Student: The target is shikimate kinase from Campylobacterales: MVVYDNVVLIGFMGSGKTSVGKVLARHLCKTFVDVDTVIEKEQNCSVSEIFADKGEEYFRSLEQKCINELTQNKGQVIATGGGLPIYSEISKKSLIIYIDADFDVILGRLPAKERAKRPLLHDESRAKGLFKERIGRYEELANFRVDANQSIPTFIHVALDYVLDQRVL

The starting antibody Fv, numbered sequentially along each chain, is: VH: EVKLVESGGGLVKPGGSLKLSCAASGFELRGFIMSWVRQTADKRLEWVASIPTSRHIRYSGSVKGRFTISRDIARNILYLQMSSLRSEDTAMYYCARQAKVYPYLDYWGQGTLVTVSA VL: DVVVTQTPLSLPVSLGDQASISCRSSQSLLRSNGRTYLEWYLQKPGQSPKLLIYKVSNLASGVPDRFSGSGSGTDFTLKISRVEAEDLGVYYCFQSSYYPYTFGGGTKLEIK

In silico complex, binder last:
Amino acid sequence: MVVYDNVVLIGFMGSGKTSVGKVLARHLCKTFVDVDTVIEKEQNCSVSEIFADKGEEYFRSLEQKCINELTQNKGQVIATGGGLPIYSEISKKSLIIYIDADFDVILGRLPAKERAKRPLLHDESRAKGLFKERIGRYEELANFRVDANQSIPTFIHVALDYVLDQRVL
Amino acid sequence: EVKLVESGGGLVKPGGSLKLSCAASGFELRGFIMSWVRQTADKRLEWVASIPTSRHIRYSGSVKGRFTISRDIARNILYLQMSSLRSEDTAMYYCARQAKVYPYLDYWGQGTLVTVSA
Amino acid sequence: DVVVTQTPLSLPVSLGDQASISCRSSQSLLRSNGRTYLEWYLQKPGQSPKLLIYKVSNLASGVPDRFSGSGSGTDFTLKISRVEAEDLGVYYCFQSSYYPYTFGGGTKLEIK
Repeated sequence: MVVYDNVVLIGFMGSGKTSVGKVLARHLCKTFVDVDTVIEKEQNCSVSEIFADKGEEYFRSLEQKCINELTQNKGQVIATGGGLPIYSEISKKSLIIYIDADFDVILGRLPAKERAKRPLLHDESRAKGLFKERIGRYEELANFRVDANQSIPTFIHVALDYVLDQRVL
Repeated sequence: EVKLVESGGGLVKPGGSLKLSCAASGFELRGFIMSWVRQTADKRLEWVASIPTSRHIRYSGSVKGRFTISRDIARNILYLQMSSLRSEDTAMYYCARQAKVYPYLDYWGQGTLVTVSA
Repeated sequence: DVVVTQTPLSLPVSLGDQASISCRSSQSLLRSNGRTYLEWYLQKPGQSPKLLIYKVSNLASGVPDRFSGSGSGTDFTLKISRVEAEDLGVYYCFQSSYYPYTFGGGTKLEIK
């Protein structure tokens, strides 16, 4: 019998992991956690500032530490940044859900202010290349892939029903 | 070792009902999308139904409203409840496991024969 | 519904020949996520179908590399570089890009 400690959401930047995660956590009566938010609170600065001040390698070390600490607890829905599954290992006790949205759907869903927070999305060709590089890894890690090209209420409901079929503490 | 074993096939009159079972071993059904596929005497294959989650189920048009796919997670058994059976439903019925994140069928059972005849 | 058409329906070969089977869909199988879900199955006499190839060109575990799959959009091909006796049976292509999922009509690979 497989029992999971937490739900972990993965997917490309802007795929809606935070929005979906909040809704899932509410329906499941679980704590919502966003890894980037935890890191920013602990460092007293934004992810962008951490990159500028101490570099990407340092930020990835903070990500690995954060996900390790979070997954020692139970009863959470954890939203991850798009790079976390690429550079960090996630506890095997995690129910990993891949929020699979096409690149064009991601761009169409992001408000201008959210796109401004993600400099990589300013160069669409480079961003699409990164998207293609990463989707293979998300697919390898996931326990379940949700087709997020559907309406947001529709695919959240599918994800919720899948999680309710599992044993998650 | 992944294994799927179908049972419950047999001879039934048109308009009758039959419930097929598929016992799964080597994996837990709750983690996988499961499907039924049937093969008629002319060797044609037809996808019948899939159960991605307990509440999000898909049927082919030829069986919708007449067949119900379900599962018992605790017993690790997939079911196909068939009703209002027609001669066209005569086939070998296979259960199959969908790959975890891809909609293709990576393991199939041996099948159970359903014959609908007056 | 997506109609999937296989040709030929029967493919007589000699052992050691190359074999090629075509699968054509009534609409593109390319999904908006960039994936194409087109599979090939082999059913040997008296057996259930077994997966050979998934996502157009990926060999399933334990499938010899004399099998290959290719294609895009609406046109797909399964090739066997050197047919062996164990390769005989009925080959099916299967599209699972769109509901309802559909199989081709089958291609029987048999000895001349």

Tutor: All structures and binding outcomes here are computed, not measured.

Student: The first trial is VH H56Y. What's the binding verdict?

Tutor: VH His56, in CDR-H2, lies against the target's helical His157, Val158 and Asp161, hydrogen-bonding to Asp161. The verdict is favorable: stronger predicted binding. Tyrosine keeps all three neighbors, and its larger ring may cover them better, although that bond and three polar contacts elsewhere disappear. This becomes the template, our running best.

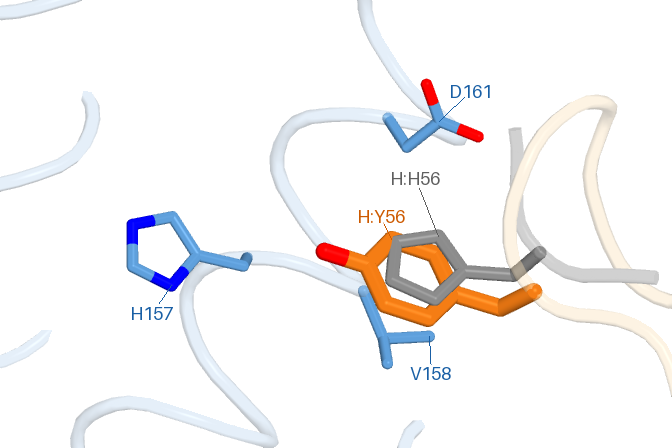
VH H56Y beside target His157, Val158 and Asp161, with old side chains gray, new ones orange and target residues blue. In every panel, a dashed line is a polar contact in that particular model; the text follows the consensus of the predictions, so the two can differ.

Student: Explain what VH R30N, S54T and Y102Q do together.

Tutor: VH Arg30 bonds to target Asp165 and Gln166 but sits against the like-charged Arg167. VH Ser54 bonds to Asp165, and VH Tyr102 touches target Glu139. The changes enhance predicted binding, and all carry forward. Asn30 sheds the likely repulsion and adds a bond to Gln166, Thr54 adds a backbone bond to target Asp161, and Gln102 still touches Glu139. No single change can take the credit.

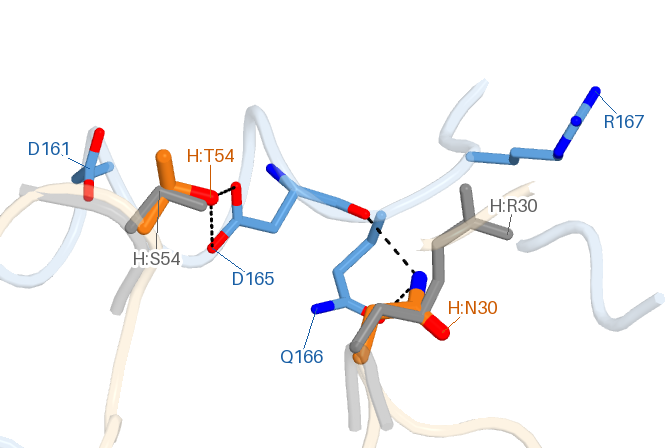
VH R30N and S54T with target Asp161, Asp165, Gln166 and Arg167.

Student: Do VH E28Y and K100L reduce binding?

Tutor: VH Glu28 hydrogen-bonds to the backbone of target Met1 and Val2, while VH Lys100 grazes target Ala142 and Asn143. Yes, predicted binding falls sharply, so the template stays. No reliable pose emerges. Losing the carboxylate's hold on the target's N-terminus may matter, but either change could be responsible.

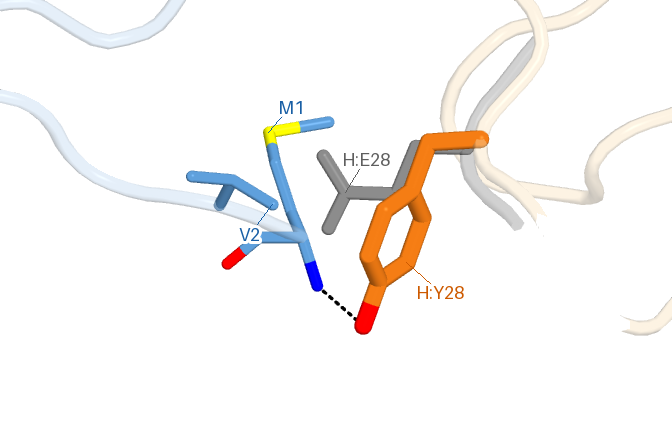
VH E28Y near target Met1 and Val2.

Student: Good or bad for binding: VH T54A?

Tutor: VH Thr54 bonds to target Asp161 and Asp165 through its backbone, and to Asp165 through its hydroxyl. Very bad, as modelled, and we discard it. Alanine keeps only the Asp161 bond, suggesting that the hydroxyl anchors this loop on Asp165.

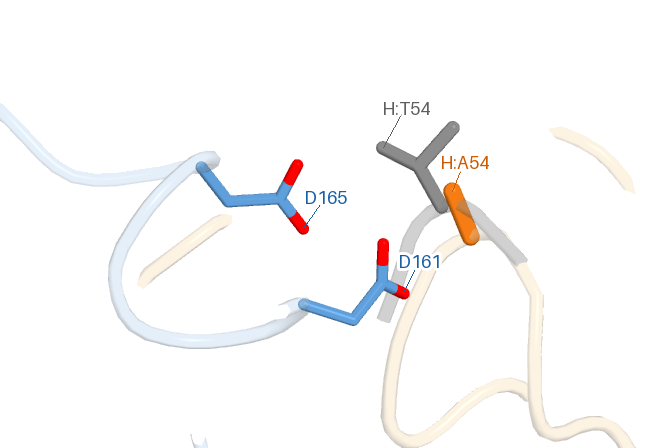
VH T54A with target Asp161 and Asp165.

Student: How would you characterise the impact of VH T54N with Y56R on the bound state?

Tutor: VH Thr54 holds those two aspartates, and VH Tyr56 covers target His157, Val158 and Asp161. The predicted bound state is strongly destabilised, and neither change is kept. Without a dependable pose, I can only infer that replacing the hydroxyl and ring together disrupts the fit to this helix.

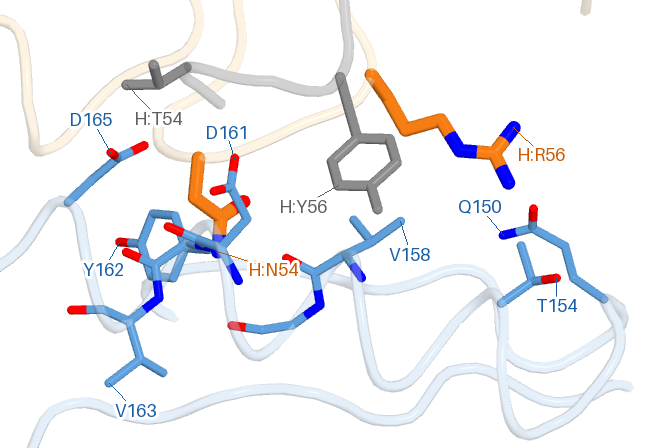
VH T54N and Y56R overlaid on the template's pose, near target residues including Val158, Asp161, Tyr162 and Asp165.

Student: What's the verdict on VH P52I with VL N33S?

Tutor: VH Pro52 only brushes target Phe144 and Tyr162, and VL Asn33 rests on target Ile135. Favorable: binding is predicted to strengthen, giving a new template. Ile52 settles against Phe144, a plausible hydrophobic gain, while Ser33 makes only glancing contact. VH Val101 and VL Tyr37 also gain bonds to target Arg145. The two changes' contributions can't be separated.

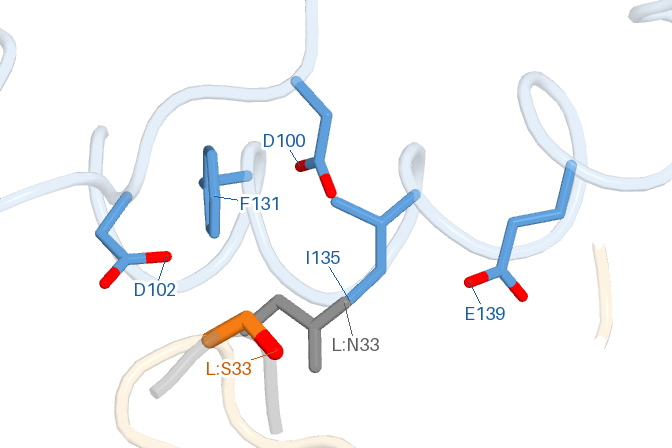
VL N33S near target Asp100, Asp102, Phe131, Ile135 and Glu139.

Student: Explain what VH T53V does.

Tutor: VH Thr53 nestles against target Phe144, Asp161 and Tyr162, hydrogen-bonding to Asp161. The change severely impairs predicted binding and is dropped. Valine is similar in shape but lacks the hydroxyl. It touches target Val158 but loses the bond and Phe144, and VH Glu28 and Asn30 lose contacts too. That hydroxyl probably helps position the binder.

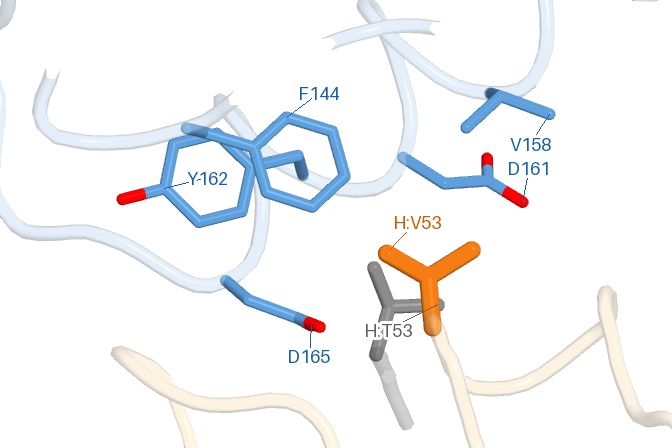
VH T53V among target Phe144, Val158, Asp161, Tyr162 and Asp165.

Student: Do VH T53W and VL Y37Q reduce binding?

Tutor: VH Thr53 occupies that same niche, and VL Tyr37 hydrogen-bonds to target Glu139 and Arg145. Yes, the predicted reduction is large, and the template stands. No trustworthy pose forms. Tryptophan removes the hydroxyl and may be too bulky, though this trial doesn't isolate it.

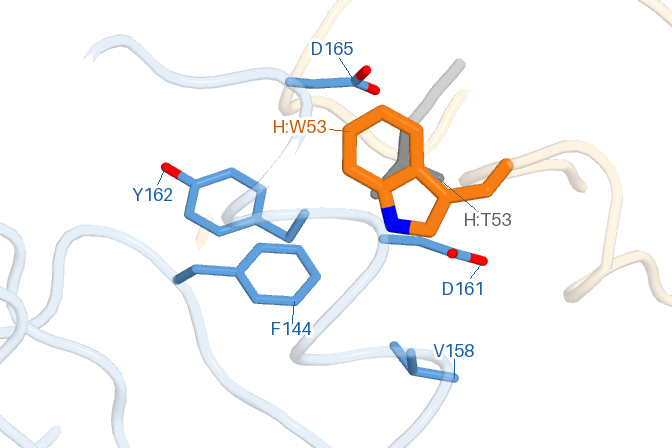
VH T53W beside target Phe144, Val158, Asp161, Tyr162 and Asp165.

Student: Good or bad: VH I57M?

Tutor: VH Ile57, in CDR-H2, has no consistent contact with the target. Neither good nor bad, by prediction, so isoleucine stays. Methionine doesn't engage the target either, which probably explains it.

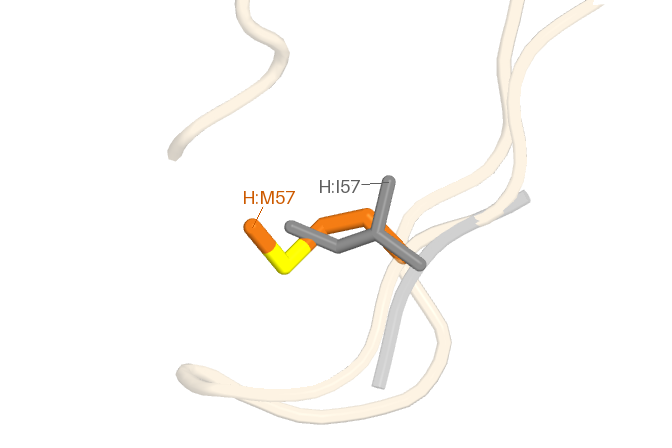
VH I57M, with no target residue close enough to show.

Student: How do VH K100R, VL S32P and VL Y37Q affect the bound state?

Tutor: VH Lys100 skims target Ala142 and Asn143, VL Ser32 bonds to target Asp102, and VL Tyr37 to target Glu139 and Arg145. The modelled bound state is essentially unaltered, so we keep the template. Arg100 remains peripheral, both VL positions lose their bonds, and VH Gly31 gains a backbone bond to target Tyr162. The lost bonds seem dispensable or compensated, which casts more suspicion on the earlier VH Trp53.

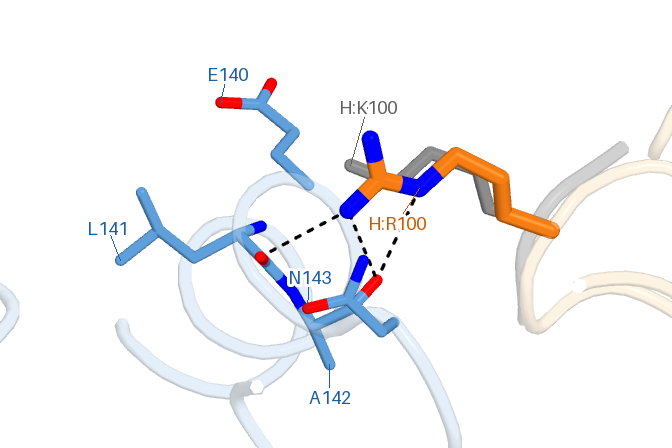
VH K100R near target Glu140, Leu141, Ala142 and Asn143.

Student: What's the verdict on VH Y56L with VL R35N?

Tutor: VH Tyr56 spans target His157, Val158 and Asp161. VL Arg35 forms salt bridges with target Asp100 and Glu139, bonds to Tyr98 and leans on Ile135. Unfavorable: weaker predicted binding, so both are set aside. Leu56 reaches only Val158, Asn35 only bonds to Glu139, and VH residues 53 to 55 lose hydrogen bonds to Asp161. Lost ring coverage and lost charge pairing could each contribute.

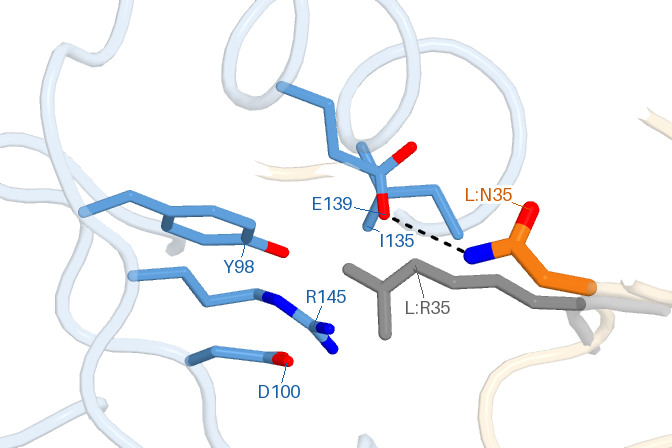
VL R35N with target Tyr98, Asp100, Ile135, Glu139 and Arg145.

Student: Explain what VH N30E and VL S33L do.

Tutor: VH Asn30 bonds to target Asp165 and Gln166, while VL Ser33 lightly touches target Asp102, Phe131 and Ile135. The pair impairs predicted binding and isn't kept. Leu33 gains packing against target Phe103, Phe131 and Lys132, but Glu30 retains only its backbone bond to Gln166, and VH Glu28 loses target Val2. Those losses may outweigh the gain, especially with a negative charge now near Asp165.

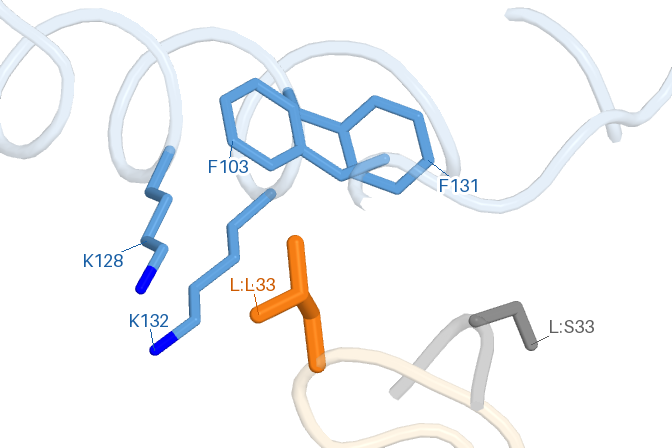
VL S33L near target Phe103, Lys128, Phe131 and Lys132, with the old binder overlaid on the new pose.

Student: Do VH G31L and VL S32N reduce binding?

Tutor: VH Gly31 just grazes target Asn143, Tyr162 and Gln166, and VL Ser32 bonds to target Asp102. No, predicted binding holds about level, and the template remains. Leu31 meets target Tyr4, and Asn32 bonds to both Asp102 and Asp104. The added contacts don't explain the flat result.

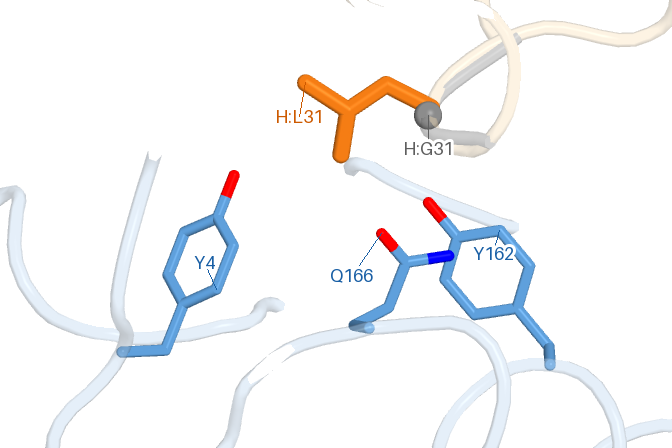
VH G31L near target Tyr4, Tyr162 and Gln166.

Student: Good or bad: VH Y56R with K100M?

Tutor: VH Tyr56 lies across target His157, Val158 and Asp161, and VH Lys100 brushes target Ala142 and Asn143. Bad, as predicted, so neither carries forward. Arg56 forms a salt bridge with Asp161 but leaves His157. Met100 reaches target Phe144 and Tyr162, while VH Ile52 and Thr53 lose Phe144, and Thr53 its Asp161 bond. The newcomers may displace better contacts.

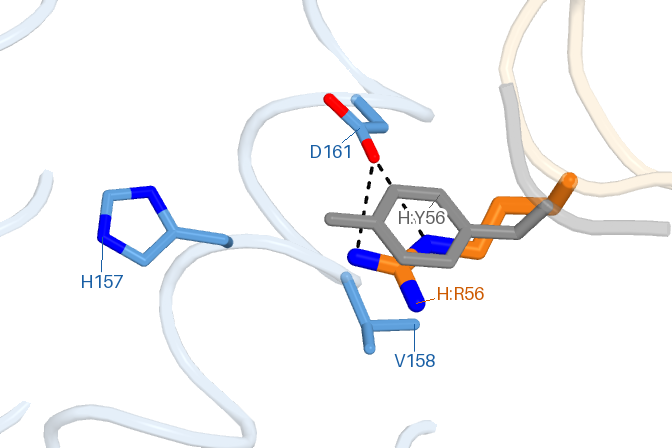
VH Y56R beside target His157, Val158 and Asp161.

Student: Which design is best overall?

Tutor: The template carrying VH R30N, P52I, S54T, H56Y and Y102Q plus VL N33S. It is predicted to bind far better than the start, with a confidently modelled interface: VH: EVKLVESGGGLVKPGGSLKLSCAASGFELNGFIMSWVRQTADKRLEWVASIITTRYIRYSGSVKGRFTISRDIARNILYLQMSSLRSEDTAMYYCARQAKVQPYLDYWGQGTLVTVSA VL: DVVVTQTPLSLPVSLGDQASISCRSSQSLLRSSGRTYLEWYLQKPGQSPKLLIYKVSNLASGVPDRFSGSGSGTDFTLKISRVEAEDLGVYYCFQSSYYPYTFGGGTKLEIK

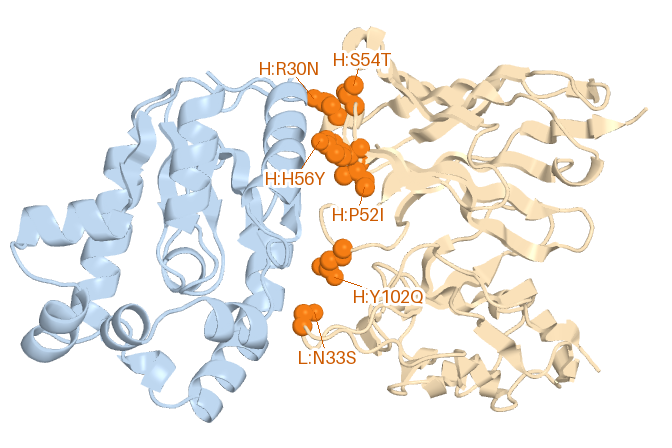
The final complex, with the target pale blue, the binder pale orange and changed side chains as orange spheres.

Student: So what does this target want from a binder?

Tutor: The predictions favor a close CDR-H2 fit against the helix bearing target Asp161 and Asp165. Single changes support small hydroxyl-bearing side chains at VH 53 and 54, and tyrosine at VH 56. VH Arg55 and Arg71 pair with those aspartates, and VH Val101 packs on target Phe144 and Arg145, though none of these three is varied.

Combined changes suggest, less firmly, an acid at VH 28 for the target's N-terminus, a neutral amide at VH 30, a hydrophobic side chain at VH 52 for Phe144, and a positive charge at VL 35 for target Asp100 and Glu139. VH 31 and 57 and VL 32 appear tolerant.

The predictions argue against removing either threonine hydroxyl, crowding VH 53, or trading the VH 56 ring for leucine or arginine. New contacts are not expected to help if they cost the established ones.